The target is Fe2+ transport system protein A from Bifidobacterium: MDTTPPAGPGTATPTRGPRTLAGCRAGDTVIVDGIDLDERHRFRLMELGLRAGVVIRVVQRSGFGGRVVARGPERIALDGGTARAIRVRISDDTEETTR

The starting binder is an antibody Fv: VH: EVQLVESGGGLVQPGGSLRLSCAASGFTFSNYYMNWVRQAPGKGLEWVGEIEVESEGYTTHYAESVKGRFTISRDDSKNSLYLQMNSLKTEDTAVYYCARGHDPNLPYFEYWADKMPWGQGTTVTVSS VL: DIVMTQTPLSLSVTPGQPASISCKSSQSLLDWDGSAFLNWVLQKPGQSPQRLIYEASNRDSGVPDRFSGSGSGTDFTLKISRVEAEDVGVYYCMQTLGDITFGQGTKLEIK

The predicted pose of the binder on its target:
Amino acid sequence: MDTTPPAGPGTATPTRGPRTLAGCRAGDTVIVDGIDLDERHRFRLMELGLRAGVVIRVVQRSGFGGRVVARGPERIALDGGTARAIRVRISDDTEETTR
Amino acid sequence: EVQLVESGGGLVQPGGSLRLSCAASGFTFSNYYMNWVRQAPGKGLEWVGEIEVESEGYTTHYAESVKGRFTISRDDSKNSLYLQMNSLKTEDTAVYYCARGHDPNLPYFEYWADKMPWGQGTTVTVSS
Amino acid sequence: DIVMTQTPLSLSVTPGQPASISCKSSQSLLDWDGSAFLNWVLQKPGQSPQRLIYEASNRDSGVPDRFSGSGSGTDFTLKISRVEAEDVGVYYCMQTLGDITFGQGTKLEIK
Repeated sequence: MDTTPPAGPGTATPTRGPRTLAGCRAGDTVIVDGIDLDERHRFRLMELGLRAGVVIRVVQRSGFGGRVVARGPERIALDGGTARAIRVRISDDTEETTR
Repeated sequence: EVQLVESGGGLVQPGGSLRLSCAASGFTFSNYYMNWVRQAPGKGLEWVGEIEVESEGYTTHYAESVKGRFTISRDDSKNSLYLQMNSLKTEDTAVYYCARGHDPNLPYFEYWADKMPWGQGTTVTVSS
Repeated sequence: DIVMTQTPLSLSVTPGQPASISCKSSQSLLDWDGSAFLNWVLQKPGQSPQRLIYEASNRDSGVPDRFSGSGSGTDFTLKISRVEAEDVGVYYCMQTLGDITFGQGTKLEIK
């Protein structure tokens, strides 16, 4: 983003939610928006059930920015590089204003 | 030539406080997660904690053994990482290293291959 | 915490001979792509630690190809095909799936 003024955490208005999975915290419920990886890796993640429109819950943080997510009873451990490549949006099944 | 230089170690009595610093150079400090790791005399490595980057709210994570007593902070304008240690115990005696973590903005394949340098360490001795 | 158990804790090797270090985790370290949240770190005498292997099997740049990592799930191995004098030090496995933890270390010495 090309914003000129630095915006510290204390000056930002509440945001609707993170842009990638790497910005999510344990307990967050999000919808997969897309996967910004090469075709082979994208298809592999889609085979694991991480495709656009799928609802997932962040179960825990892994070291170095990774995340463990749940889709129903399944858990998938994602390194930090992969978590940054998974775009997400707030799930409609959770309140958009949940704080 | 990435460099990490720890300072602030010394002798302190149990119950005391000490603040360690790590001065970084040779890379864009603000892009990187940063870690503290310690090594008690004659013992193995023990992770102390991690601090994330500004875009992730500078979130911190700590080993259970130091949680509530130690605080990690960073000042990106000074390329510096800090460890505030309170309520020190004799078992906190160790060499303390700062170590560079990952840059969360690197492309996927470069993210893992990127180097993770360590500083030279600074010694903390907690003794009566 | 995820417990990392290394064997052996000490290893004395004649130069030119192979060495093997085992690391076992208390739970699976499997990453989505079939790799693992497992690194190998070497601390040479009088030096700071340095990473050798990331994601169980990938050598860091500058690490000689006589070092190889393998394993999956809970069972990992670091092998040195021909030990050289410069390889002495303490080798640690390190997991990054949860809060970071290290194995106890394996001290490699030249016999």

In the starting complex, both antibody chains surround the target's Phe64, while heavy-chain glutamates pair with its Arg61. Light Trp32 lies against the target helix bearing His41, Leu45 and Leu48, close to target Asp79. All structures here are computer-generated, and the effects on binding are predicted from them, not measured.

Numbering is sequential along each chain. Antibody residues are marked heavy or light, and the rest belong to the target. Each variant is built on, and compared with, the best design so far: the incumbent.

## Variant 1

Heavy Tyr111 hydrogen-bonds to the Phe64 backbone and touches Gly80 and Gly81. Light Asp31 bonds to the Asp79 backbone despite their like charges. What does heavy Tyr111Arg/light Asp31Tyr do?

Result: Predicted binding is essentially unchanged, and the start remains the incumbent. Heavy Arg111 forms a salt bridge with Asp79, and light Tyr31 rests against Leu78 and Asp79. These gains may offset the lost backbone bonds.

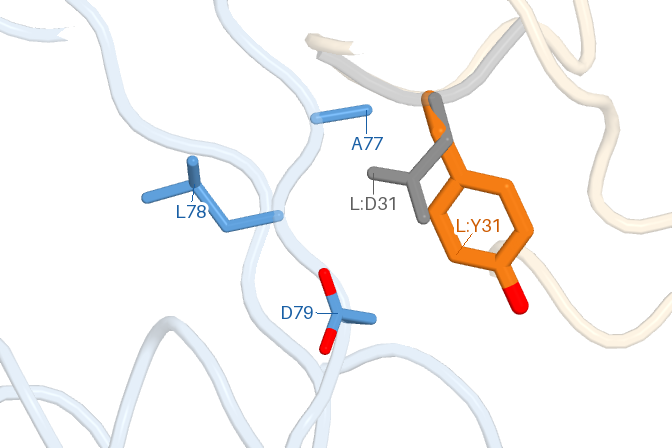
Light Asp31Tyr beside Ala77, Leu78 and Asp79, with the old side chain gray, the new one orange and target residues blue. Each close-up shows one of several predicted models, with close polar atoms joined by dashes; the text follows the consensus of the predictions, so the two can differ.

## Variant 2

Heavy Glu50 and Glu52 form salt bridges with Arg61, and the former also touches Phe64. How does heavy Glu50Trp/Glu52Tyr fare?

Result: It ranks far lower and is dropped. The antibody cannot be placed reliably, but replacing an arginine's charge partners with bulky rings is a plausible cause.

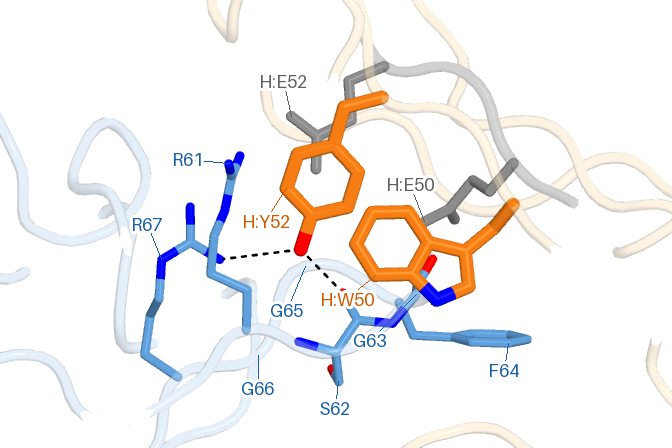
Heavy Glu50Trp/Glu52Tyr near Arg61, Phe64 and Arg67.

## Variant 3

Heavy Tyr33 lies against Phe64 and Gly65, while heavy Tyr111 bonds to the Phe64 backbone. What follows from heavy Tyr33Glu/Tyr111Met?

Result: This is a far poorer predicted binder, with no dependable bound structure, and the incumbent stays. A charge beside hydrophobic Phe64 may be costly, though either mutation could be responsible.

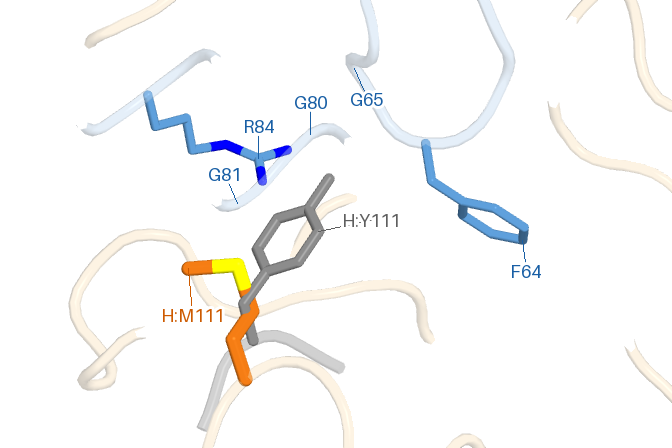
Heavy Tyr111Met near Phe64, Gly80 and Gly81.

## Variant 4

Heavy Phe109 touches Asp38 and His41, and heavy Tyr111 spans Phe64, Gly80 and Gly81. Where does heavy Phe109Glu/Tyr111Trp rank?

Result: About level with the incumbent, which stays. Heavy Glu109 sits near the like-charged Asp38, while heavy Trp111 covers the tyrosine's patch without its hydrogen bond. Both CDR-H3 positions appear tolerant.

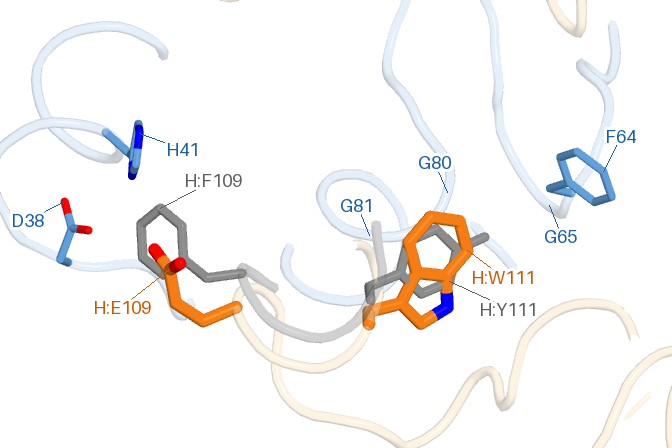
Heavy Phe109Glu/Tyr111Trp with Asp38, His41, Phe64 and Gly80.

## Variant 5

In the same loop, heavy His102 meets Phe64, and heavy Tyr108 leans on Leu37 and His41. What is the effect of heavy His102Ile/Tyr108Gln?

Result: Predicted binding holds steady, and neither mutation is kept. Heavy Ile102 still meets Phe64, while heavy Gln108 touches Leu37 and Gly81 and hydrogen-bonds to Thr82. Heavy Tyr111 switches bonding partners, suggesting an even trade overall.

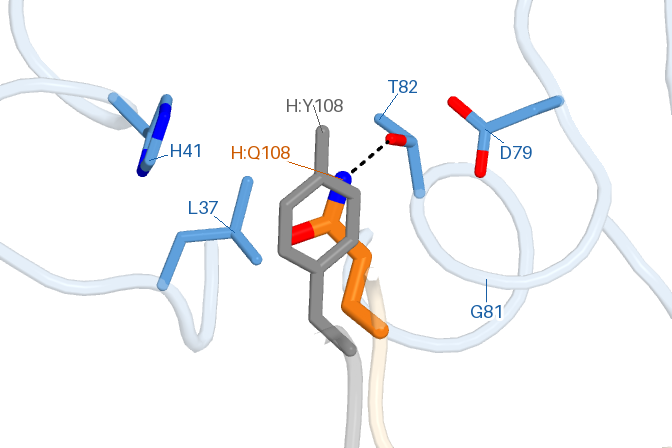
Heavy Tyr108Gln among Leu37, His41, Gly81 and Thr82.

## Variant 6

Heavy His102 contacts Phe64, and heavy Pro104 rests against Arg84, bonding to it through the backbone. What happens with heavy His102Pro/Pro104Val?

Result: Predicted binding is greatly improved, and this becomes the incumbent. Both positions keep their partners, while heavy Trp112 reaches Phe64 and the light Leu97 backbone bonds to Gln60. Proline restricts backbone shape, so relocating it may help CDR-H3 fit, though the contacts alone hardly explain so large a gain.

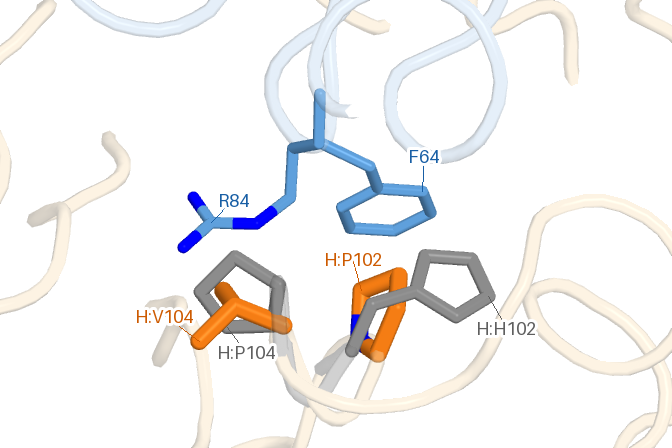
Heavy His102Pro/Pro104Val with Phe64 and Arg84.

## Variant 7

In CDR-L1, light Asp31 bonds to the Asp79 backbone, while light Gly34 has no consistent partner. How does light Asp31Phe/Gly34Gln compare?

Result: It ranks far lower and is set aside. Light Phe31 touches Asp79 without bonding, light Gln34 finds no lasting contact, and light Asp33 loses its backbone bond to Arg44. Since tyrosine was tolerated at light 31, losing the flexible glycine may be the larger problem.

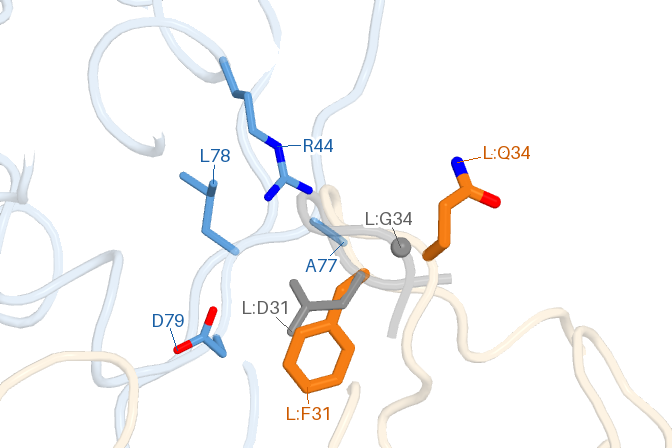
Light Asp31Phe/Gly34Gln near Arg44 and Asp79.

## Variant 8

Heavy Tyr108 touches Leu37 and His41, and light Asp31 still sits beside Asp79. What does heavy Tyr108His/light Asp31Asn bring?

Result: A better predicted binder, and the new incumbent. Heavy His108 keeps Leu37 and hydrogen-bonds to Asp79 and Thr82. Light Asn31 bonds to both the backbone and side chain of Asp79. A neutral amide probably suits this acidic neighbor better than another carboxylate, although the mutations are not tested separately.

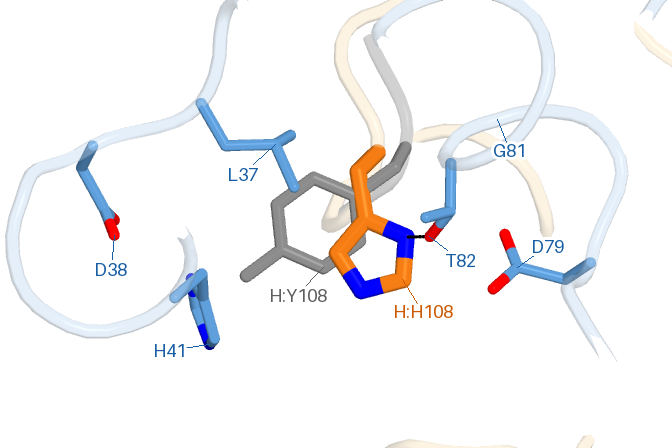
Heavy Tyr108His among Leu37, His41, Asp79 and Thr82.

## Variant 9

Heavy Trp112 and light Thr96 both touch Phe64, and the threonine shares a backbone hydrogen bond with Gly63. How does heavy Trp112Val/light Thr96Asn fare?

Result: It ranks higher, and both mutations carry forward. Heavy Val112 only grazes Phe64. Light Asn96 keeps the threonine's contacts, settles against Gly63 and adds a side-chain bond to its backbone. A closer fit around this target segment may contribute.

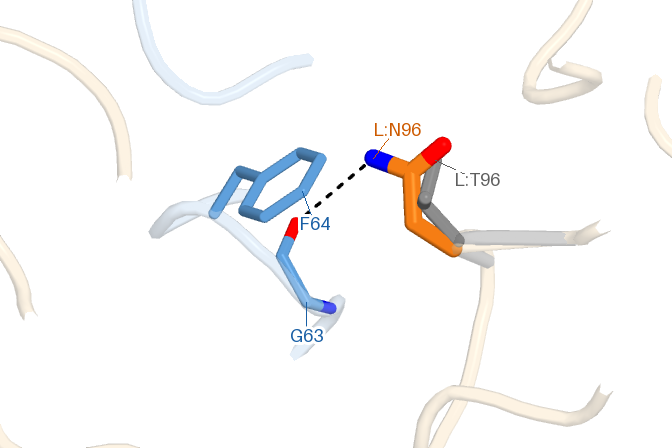
Light Thr96Asn beside Gly63 and Phe64.

## Variant 10

Heavy Val104 lies against Arg84, and light Asn31 hydrogen-bonds to Asp79. What comes of heavy Val104Ser/light Asn31Asp?

Result: Predicted binding is reduced, so the incumbent stands. Heavy Ser104 keeps the backbone bond to Arg84 but loses the packing, and light Asp31 trades its bonds for a like-charge encounter with Asp79. Either loss could explain the drop.

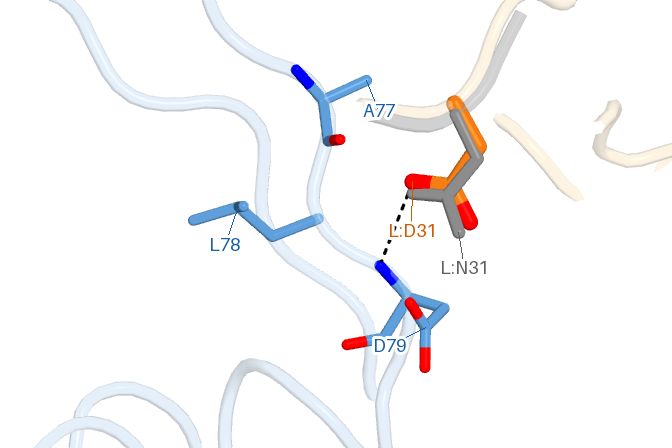
Light Asn31Asp beside Ala77, Leu78 and Asp79.

## Variant 11

Heavy Ser55 just brushes Arg84, while heavy Phe109 rests on His41. Where does heavy Ser55Asp/Phe109His land?

Result: It roughly ties the incumbent and is not adopted. Heavy Asp55 gains a salt bridge to Arg84, but heavy His109 has no persistent contact. The effects may cancel, or both may be small.

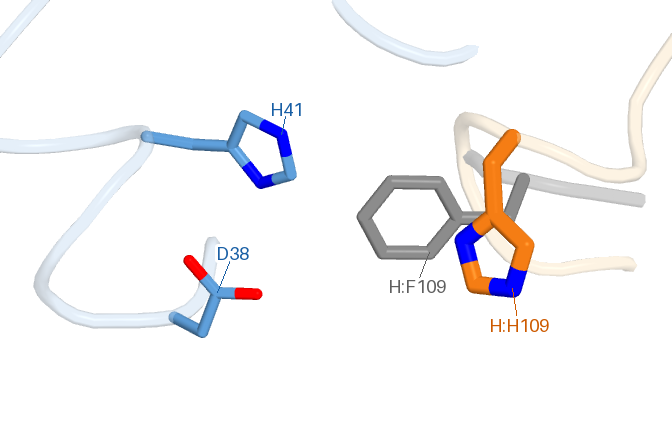
Heavy Phe109His near Asp38 and His41.

## Variant 12

Heavy Glu56 touches Ala22 and Gly23 and forms a salt bridge with Arg84. Heavy His108 now lies against Leu37 and Gly81. What does heavy Glu56Tyr/His108Ser do?

Result: Predicted binding is about the same, leaving the incumbent in place. Heavy Tyr56 exchanges the salt bridge for a hydrogen bond to Thr20, and heavy Ser108 scarcely reaches its neighbors. Neither replaced side chain seems essential.

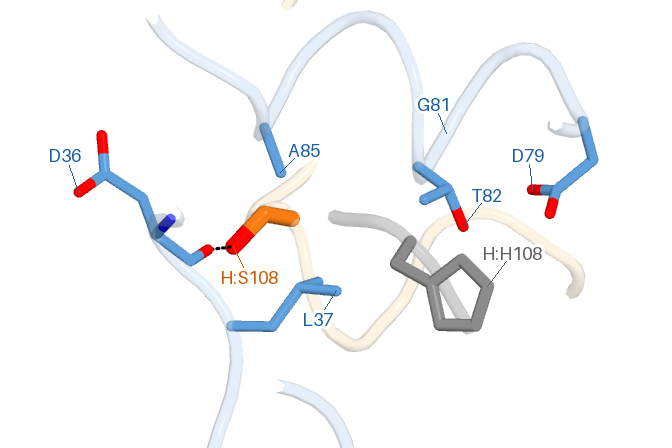
Heavy His108Ser near Leu37, Gly81 and Thr82.

## Variant 13

Heavy Met116 and light Asn96 flank Phe64, with the asparagine also bonding to Gly63. What about heavy Met116Leu/light Asn96Phe?

Result: The ranking hardly moves, and the incumbent is retained. Both new residues touch Phe64, and light Phe96 preserves the backbone bond to Gly63. The asparagine's side-chain bond therefore looks dispensable, perhaps because the ring compensates.

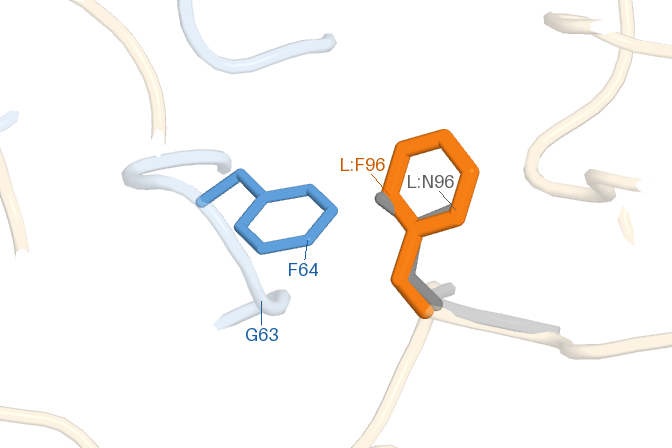
Light Asn96Phe beside Gly63 and Phe64.

## Variant 14

Light Phe37 covers Ala77 and Asp79, while the light Leu97 backbone bonds to Gln60 and Ser62. How does light Phe37Pro/Leu97Ile compare?

Result: Predicted binding is sharply reduced, and the variant is discarded. Light Pro37 loses hold of the target, and light Asn31 no longer bonds to Asp79. Light Ile97 gains Ala77 but loses Gln60. The phenylalanine may brace CDR-L1 against the target, though its role is not isolated.

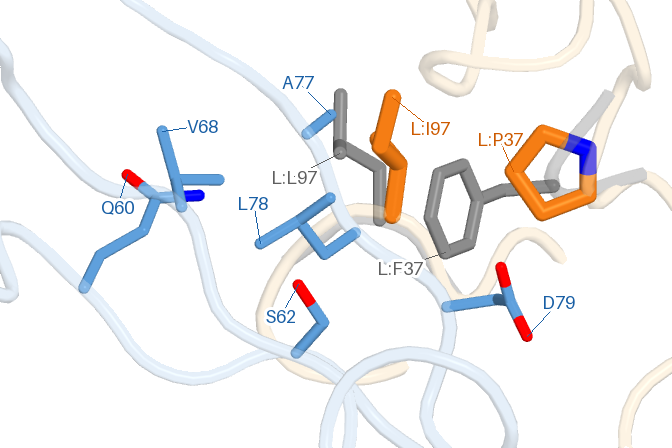
Light Phe37Pro/Leu97Ile with Gln60, Ser62, Ala77 and Asp79.

## Variant 15

Heavy Glu50 now hydrogen-bonds to the Phe64 backbone, and light Leu97 still bonds to Gln60 and Ser62. What follows from heavy Glu50Asn/light Leu97Asn?

Result: It is a poorer predicted binder and is not kept. Heavy Asn50 bonds to the Gly63 backbone instead, light Asn97 loses Ser62, and light Asn96 loses its backbone pairing with Gly63. CDR-L3 may sit less snugly along this target strand.

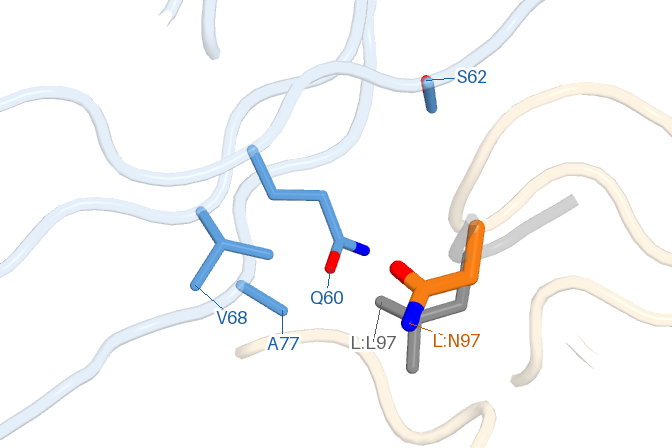
Light Leu97Asn near Gln60, Ser62, Val68 and Ala77.

## What the predictions favor

The overall best is variant 9, which ranks far above the start: VH: EVQLVESGGGLVQPGGSLRLSCAASGFTFSNYYMNWVRQAPGKGLEWVGEIEVESEGYTTHYAESVKGRFTISRDDSKNSLYLQMNSLKTEDTAVYYCARGPDVNLPHFEYVADKMPWGQGTTVTVSS VL: DIVMTQTPLSLSVTPGQPASISCKSSQSLLNWDGSAFLNWVLQKPGQSPQRLIYEASNRDSGVPDRFSGSGSGTDFTLKISRVEAEDVGVYYCMQNLGDITFGQGTKLEIK

It carries heavy His102Pro/Pro104Val/Tyr108His/Trp112Val and light Asp31Asn/Thr96Asn.

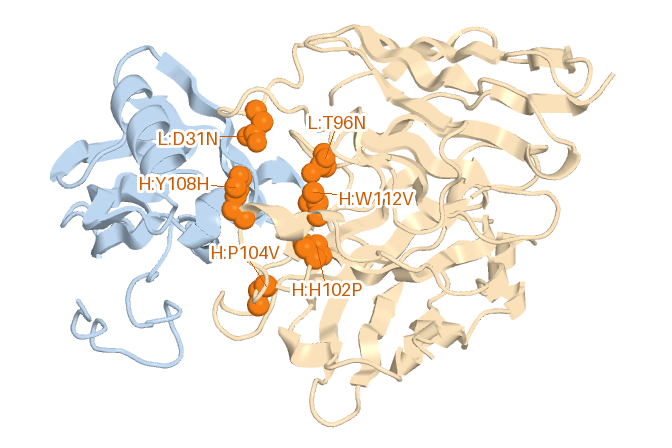
The final complex, with the target pale blue, the binder pale orange and side chains that differ from the start as orange spheres.

The predictions favor a largely hydrophobic enclosure for Phe64, including heavy Tyr33, Pro102, Tyr111 and Met116 and light Ile100. Heavy Pro102 paired with heavy Val104, which lies against Arg84, gives the largest predicted gain.

Around Asp79, they favor a neutral hydrogen-bonding side chain at light 31 and an aromatic ring at light 37. Light Trp32, never varied, covers the nearby helix, while the backbone of light 96 to 98 bonds along the Gln60 to Gly63 strand. Heavy 108, 109 and 111 appear more accommodating.

The changes to avoid are inferred from paired mutations: bulky rings replacing heavy Glu50 and Glu52, an acid at heavy 33 or light 31, and the loss of light Gly34, Phe37 or Leu97.